# Design review: a nanobody against a Bacillales GntR family transcriptional regulator

Target sequence, possibly a single domain of the regulator: MKVNLNDQIPIFIQIADMIKDAVVEGGIKEGEQIPSTTELSDFYSINRATAQKGVGILVDEGIVEKRRGIGVFVAPEARSKLLKDRMEDFSKTYIQSLVEEAKRLEMSKEELLKRVSEHYEDY

Starting nanobody (VHH): QWQLVESGGGLVQAGGSLRLSCTASGFIVENADNGWYRQTAGNEREWVAFILGRSTTNYADSVKGRFTISRDNAKNTVYLQMNSLKPEDTAVYYCAALDRYLQRLSWGQGTPVTVSS

Co-folded model of the target and the binder:
């Protein structure tokens, strides 16, 4: 999980994103309990209400589930949902722009794919 | 390039209302997290409202119940409805969009709001 918070981005958004990253990367498995709002508050030196707001985003998005009196747990299929959402956003954010620029440069589809393939292997 | 243009600021009496608009180009507002910040002279920008994903809204305690953030996806526009305005709401208001992949905010130019007593 991240150690340093960005002062420009609301802290509750960053808390939610750190939990999502841990789920995607496998640091917290589906069905496992996430850190409590008290633990998040203590670890990041933030007030408990900010931690609660961050966890609330995850509940609203269906990434975690509250079990009253027990804790907050990673929901079934949360990782696959996050990966699917990221894949769709990737296409709209990066692939569309790539294709539009390639067309402005009059690059053929075949040339574009060749360049992408070469870069994929390099990185 | 992500671009944001604010409008709707101005002078209003205490207790009044204003609606700020932020028109985006270069990206689809629904695919970003969108927010409003404000800045008073000599202070850092502070967030006042964010709309996350497709429907989750969040507000700073100082504006909760008085301000409402919303989106019109057809117009690629984000709004801030400001009601029951107070002199302490006087600030330059900035529209912001958060790129989820780069973890970077893009800003509008700001629109001044003055609330007279």
């Amino acid at each position: 999980m991240k150690v340093n918070l960005n002062d420009q981005i609301p802290i509750f958004i960053q808390i939610a994103d750190m939990i999502k990253d841990a789920v995607v990367e496998g640091g917290i498995k589906e069905g496992e309990q996430i850190p409590s709002t008290t633990e998040l508050s203590d670890f990041y030196s933030i007030n408990r209400a900010t931690a609660q707001k961050g966890v609330g985003i995850l509940v609203d998005e269906g990434i975690v589930e509250k079990r009253r009196g027990i804790g907050v747990f990673v929901a079934p299929e949360a990782r696959s949902k996050l990966l699917k959402d990221r894949m769709e956003d990737f296409s709209k954010t990066y692939i569309q722009s790539l294709v539009e620029e390639a067309k402005r440069l009059e690059m053929s589809k075949e040339e574009l794919l060749k360049r992408v393939s070469e870069h994929y292997e390099d990185y | 390039q992500w671009q944001l243009v604010e409008s709707g600021g101005g002078l209003v009496q205490a207790g009044g209302s204003l609606r700020l608009s932020c028109t985006a180009s270069g990206f689809i507002v629904e695919n970003a997290d969108n927010g409003w910040y404000r800045q008073t002279a000599g202070n850092e920008r502070e967030w006042v409202a964010f709309i996350l994903g497709r429907s989750t809204t969040n507000y700073a305690d100082s504006v909760k119940g008085r301000f409402t953030i919303s989106r019109d996806n057809a117009k690629n526009t984000v709004y801030l409805q400001m009601n029951s305005l107070k002199p302490e709401d006087t600030a330059v208001y900035y529209c912001a969009a958060l790129d989820r992949y780069l973890q970077r905010l893009s800003w509008g130019q700001g629109t001044p709001v003055t609330v007279s007593s």

The site spans a target loop, Gln8 to Pro10, and three helical stretches: Phe12 to Asp21, Lys53 to Asp60 and Arg86 to Tyr94. The starting nanobody lays CDR2 and framework Trp47 over target Pro10, Phe12, Ile13 and Ile57, while CDR3 reaches from the loop to the last of those stretches.

All structures here are predicted, and every binding outcome is computed from them rather than measured. Numbering runs sequentially along each chain, not by an antibody scheme, and residues belong to the nanobody unless marked as the target's.

## CDR3 and the edge of CDR2

The first candidate puts valine in place of Leu98, which rests on target Ile9, and threonine in place of Leu105, which covers target Gln8 and Ile9. The pair is expected to hurt binding relative to the start. No reliable binding pose emerges. Shorter, branched side chains may cover the loop less well, though the two effects cannot be separated.

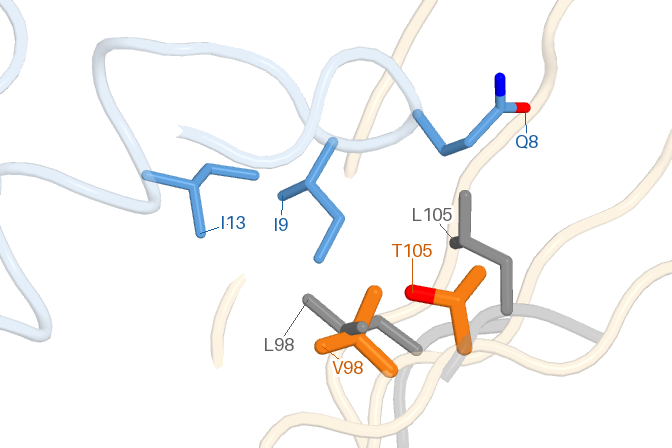
Valine in place of Leu98 and threonine in place of Leu105, with old side chains gray, new ones orange, and target Gln8, Ile9 and Ile13 blue. These views use one predicted model apiece and draw its polar contacts as dashes; a bond that most other predictions lack is treated as absent in the text.

Next come glutamine in place of Tyr101 and phenylalanine in place of Leu102. The tyrosine lies against target Asp89, Phe90 and Tyr94 and hydrogen-bonds to the backbone of target Arg86 and Phe90; the leucine only grazes target Tyr94. These swaps are expected to hurt, and the nanobody cannot be placed with confidence. Glutamine may be too polar for this aromatic patch, or phenylalanine too bulky beside it.

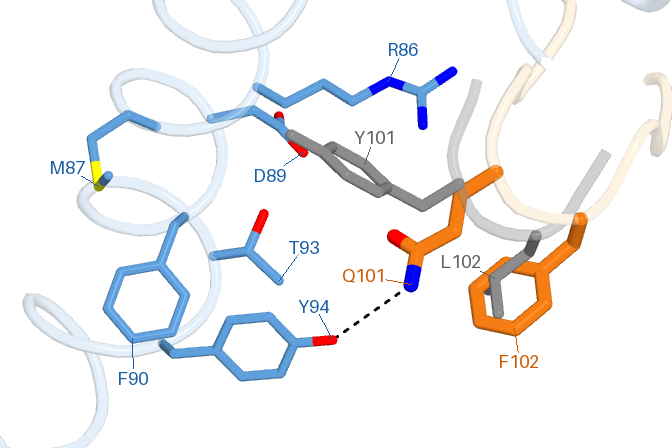
Glutamine in place of Tyr101 and phenylalanine in place of Leu102, near target Arg86, Asp89, Phe90 and Tyr94.

Another candidate has tyrosine in place of Asn58, which touches target Phe12, and arginine in place of Gln103, which skims target Lys2, Asn6, Ile9 and Asp17. This is expected to help greatly, and both swaps enter the running best. Tyr58 spans target Phe12 and Ile57 and hydrogen-bonds to target Asp60, while Arg103 forms a salt bridge with target Asp17. Elsewhere, Asp99 and Leu102 engage target Thr93, and Trp107 meets target Gln8. A ring with a polar tip plausibly suits a hydrophobic patch with an acidic rim, as arginine suits an aspartate, but either swap could supply most of the gain.

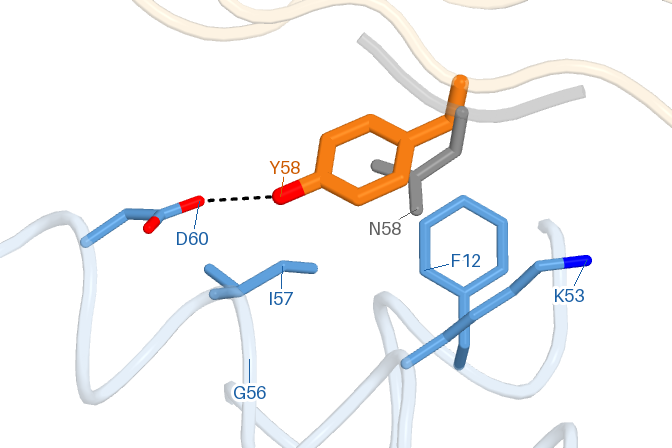
Tyrosine in place of Asn58, beside target Phe12, Lys53, Ile57 and Asp60.

## Around target Lys53, Thr93 and the loop

Glycine in place of Tyr59 is paired with leucine in place of Asp99. The tyrosine only brushes target Lys53, whereas the aspartate sits against target Thr93 and hydrogen-bonds to it. The combination is expected to hurt badly. Gly59 stays marginal and Leu99 finds no lasting partner, although Leu102 gains target Tyr94. Glycine may loosen the strand that carries Tyr58, or leucine may fit poorly where a polar group sat.

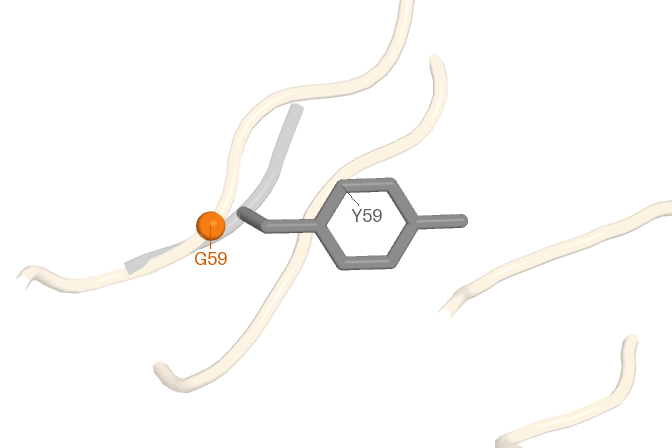
Glycine in place of Tyr59, with no target residue near enough to be drawn.

Histidine in place of Leu105 changes a single residue lying on target Gln8 and Ile9. It is expected to hurt severely, and no dependable pose is found. The likely reason is that a flat, polar ring substitutes poorly for leucine against the target isoleucine.

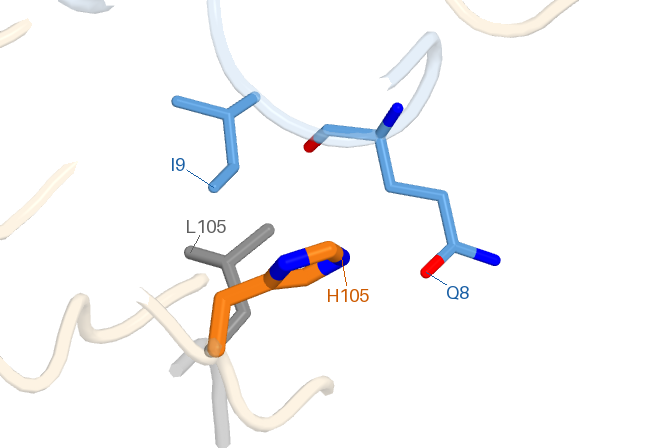
Histidine in place of Leu105, next to target Gln8 and Ile9.

The next candidate carries methionine in place of Ile28 and phenylalanine in place of Tyr59, residues in glancing contact with target Gln96 and Lys53, respectively. Binding is expected to stay about the same, and neither swap is kept. Met28 has no consistent contact, and Phe59 remains peripheral, suggesting that the tyrosine hydroxyl matters little. The bond from Asp99 to target Thr93 also disappears, so losing it is probably not costly in itself.

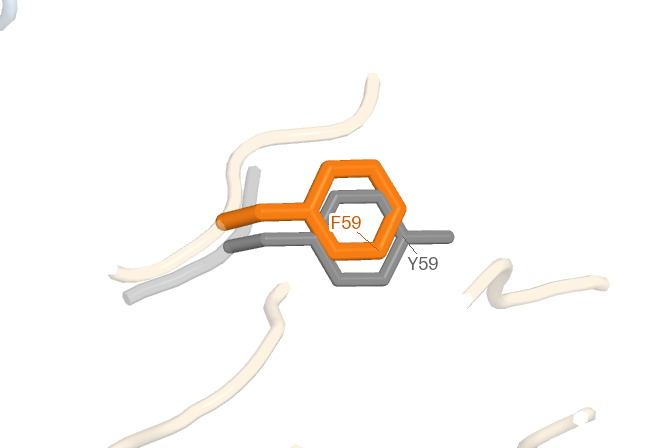
Phenylalanine in place of Tyr59, with no target residue within drawing range.

## CDR2 over target Phe12, Ile13 and Ile57

Methionine in place of Tyr58 comes with serine in place of Asp99. The tyrosine engages target Phe12, Ile57 and Asp60, and the aspartate target Thr93. Together the swaps are expected to hurt. Met58 touches target Phe12 and Lys53 but gives up the other two partners, leaving Thr56 to bond with target Asp60. Ser99 makes no stable contact, and Tyr101 and Trp107 lose packing, so the cost may be spread across the interface.

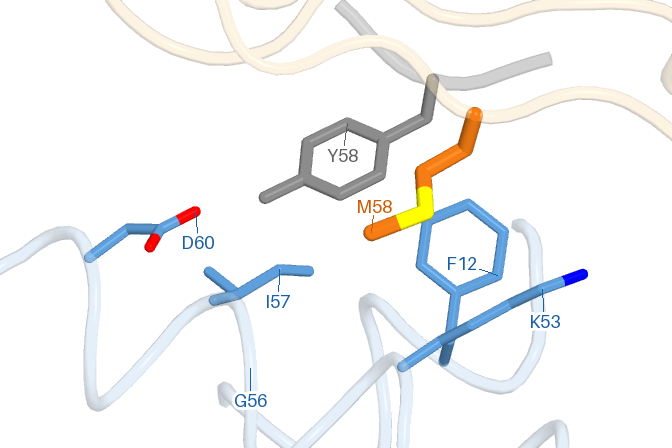
Methionine in place of Tyr58, among target Phe12, Lys53, Ile57 and Asp60.

Methionine then goes in place of both Phe50, which covers target Pro10 and Ile13, and Leu52, which covers target Ile13 and Ile57. This is expected to hurt a great deal, and the binding pose becomes uncertain. Since methionine is also nonpolar, the patch seems to need a particular shape or rigidity at one or both positions.

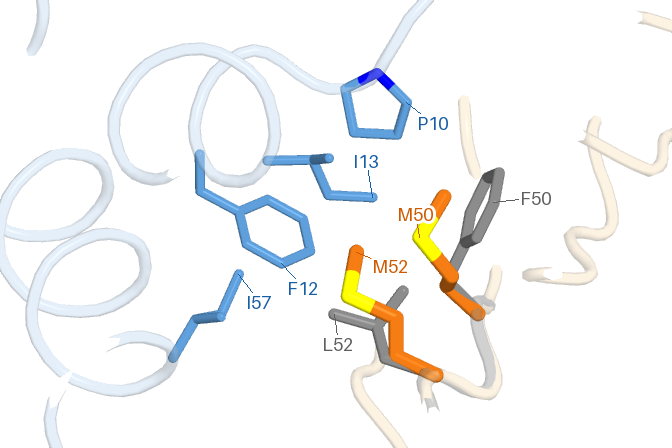
Methionine in place of Phe50 and Leu52, overlaid on the earlier design's pose with target Pro10, Phe12, Ile13 and Ile57.

Serine in place of Thr56 removes a methyl group from a residue that scarcely reaches target Asp60. The swap is expected to help and joins the running best. Ser56 is just as peripheral, so its own contacts do not explain the gain. Trp47 now lies against target Lys53 and Asp61 forms a salt bridge with that lysine, perhaps reflecting a small shift in how the nanobody sits.

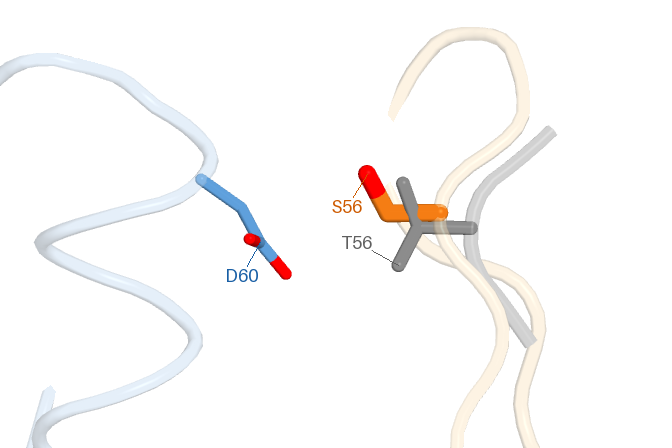
Serine in place of Thr56, near target Asp60.

The following candidate has valine in place of Tyr58, the partner of target Phe12, Ile57 and Asp60, and isoleucine in place of Tyr59, which grazes target Lys53. It is expected to hurt markedly. Val58 reaches only target Phe12 and Lys53, Ile59 stays at the margin, and Leu98 picks up target Ile13. Losing the reach and hydroxyl of Tyr58 is a plausible cause, though Ile59 may contribute.

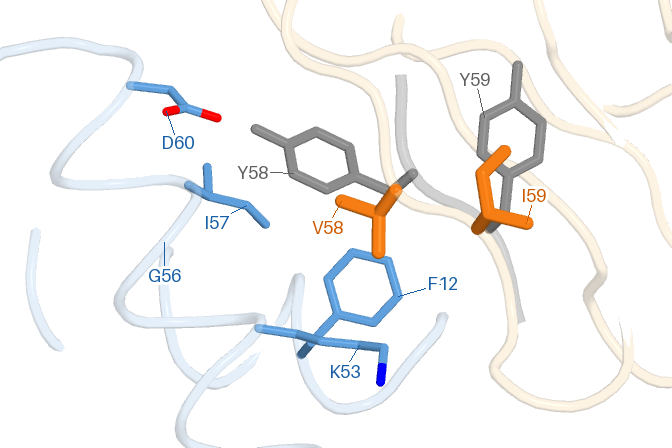
Valine in place of Tyr58 and isoleucine in place of Tyr59, with target Phe12, Lys53, Ile57 and Asp60.

Aspartate is tried in place of both Asn31, which leans on target Lys92, and Tyr58, with its contacts to target Phe12, Ile57 and Asp60. The change is expected to hurt. Two salt bridges appear, from Asp31 to target Lys92 and from Asp58 to target Lys53, and Ser56 bonds to target Asp60. However, position 58 lets go of target Ile57 and Asp60, and Trp47 leaves target Lys53. The new charge pairs apparently cannot repay the lost packing.

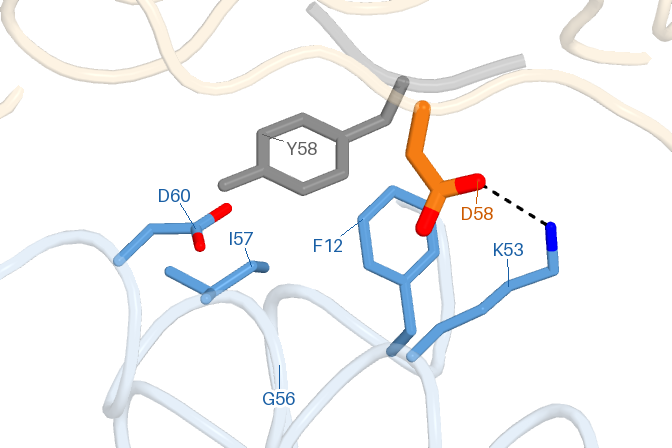
Aspartate in place of Tyr58, facing target Phe12, Lys53, Ile57 and Asp60.

## CDR3 between the target loop and helices

Valine in place of Tyr101 alters the residue set against target Asp89, Phe90 and Tyr94. It is expected to make little difference, and the running best keeps tyrosine. Valine holds all three contacts, while Asp99 gains a hydrogen bond to target Tyr94 and Leu102 moves there from target Thr93. Nonpolar packing seems sufficient here, even without a ring.

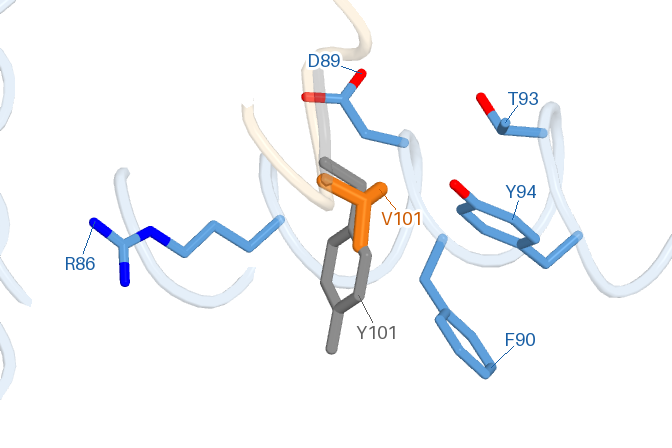
Valine in place of Tyr101, beside target Asp89, Phe90 and Tyr94.

Threonine in place of Leu105 returns, now alone, at the contact with target Gln8 and Ile9. It is expected to hurt substantially. Thr105 hardly reaches either residue. Tyr101 loses target Asp89 and Leu102 loses target Thr93, although Asn31 gains a bond to the backbone of target Lys92. Leucine's length and nonpolar surface probably help seat CDR3 as a whole.

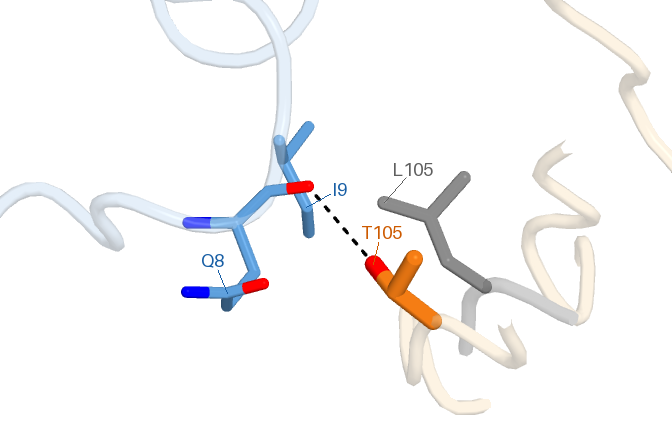
Threonine in place of Leu105, with target Gln8 and Ile9.

Isoleucine in place of Tyr101, which meets target Asp89, Phe90 and Tyr94, is combined with tyrosine in place of Leu105, which meets target Gln8 and Ile9. The pair is expected to hurt heavily, and no trustworthy pose results. Because valine is tolerated at 101, suspicion falls on the large ring at 105, though this candidate does not isolate it.

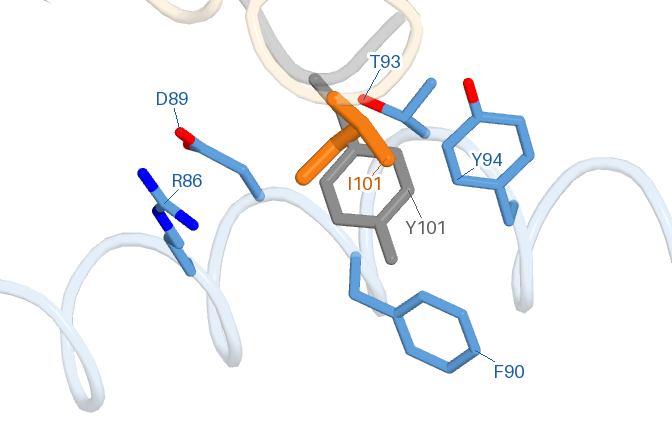
Isoleucine in place of Tyr101, near target Asp89, Phe90 and Tyr94.

Isoleucine in place of Arg100 exchanges a residue resting against target Asp89. This is expected to hurt greatly. The nanobody adopts a different pose, with Ile100 on target Pro35. A long, positive side chain beside the target aspartate may help set the orientation, whereas a hydrophobic one may favor another surface.

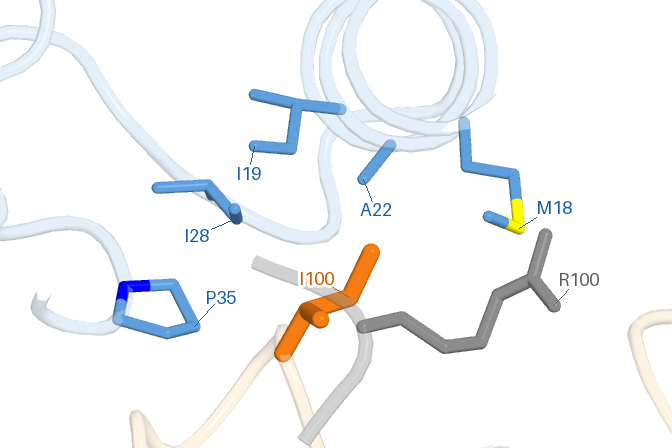
Isoleucine in place of Arg100, with the old nanobody overlaid on the new pose near target Met18, Ile19, Ala22, Ile28 and Pro35.

Arginine in place of Leu98, which touches target Ile9, comes with asparagine in place of Asp99, which hydrogen-bonds to target Thr93. The swaps are expected to help, and both are kept. Each preserves the old contact, and Arg98 adds a salt bridge to target Asp17. Arg103 gains packing on that aspartate and a salt bridge to target Asp21, while Tyr37 settles against target Gln8. Both swaps make CDR3 more positive, which likely suits this acidic helix, but neither can be credited alone.

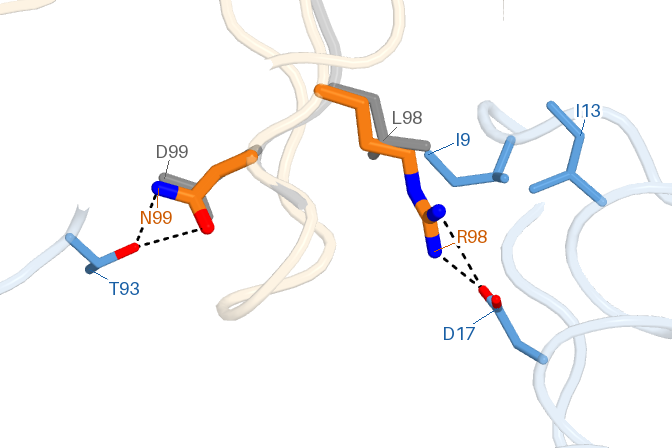
Arginine in place of Leu98 and asparagine in place of Asp99, with target Ile9, Ile13, Asp17 and Thr93.

## The whole interface

The best design overall carries Ser56, Tyr58, Arg98, Asn99 and Arg103. Its interface is modelled with confidence, and it is predicted to bind far better than the start.

Its sequence: QWQLVESGGGLVQAGGSLRLSCTASGFIVENADNGWYRQTAGNEREWVAFILGRSSTYYADSVKGRFTISRDNAKNTVYLQMNSLKPEDTAVYYCAARNRYLRRLSWGQGTPVTVSS

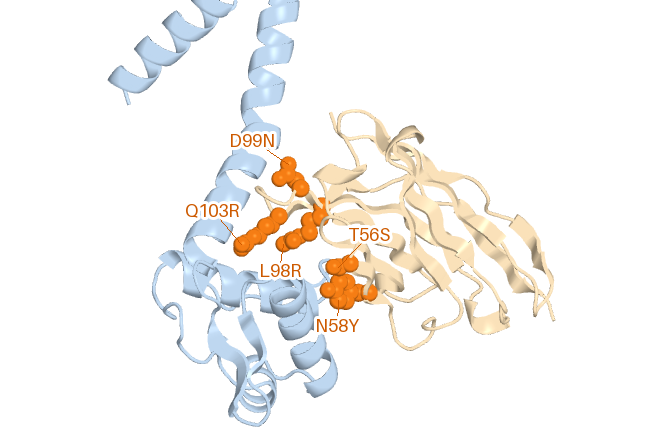
The final complex, with the target pale blue, the nanobody pale orange and the side chains that differ from the start as orange spheres.

The predictions favor closely fitted hydrophobic contacts bordered by matching charges. Trp47, Phe50, Leu52 and Tyr58 cover target Pro10, Phe12, Ile13 and Ile57, with the tyrosine also reaching target Asp60. Leucine is preferred at 105 against the target loop, and arginine at 100 beside target Asp89. Arginines at 98 and 103 complement target Asp17 and Asp21, although each arrives with a second swap. Serine is favored over threonine at 56, aspartate or asparagine at 99 reaches target Thr93, and 101 accepts tyrosine or valine.

The same predictions argue against polar or aromatic replacements for Leu105, isoleucine at 100, and paired methionines at 50 and 52. On the weaker evidence of double swaps, they also discourage removing the rings at 58 and 59, or trading the packing of Tyr58 for a salt bridge.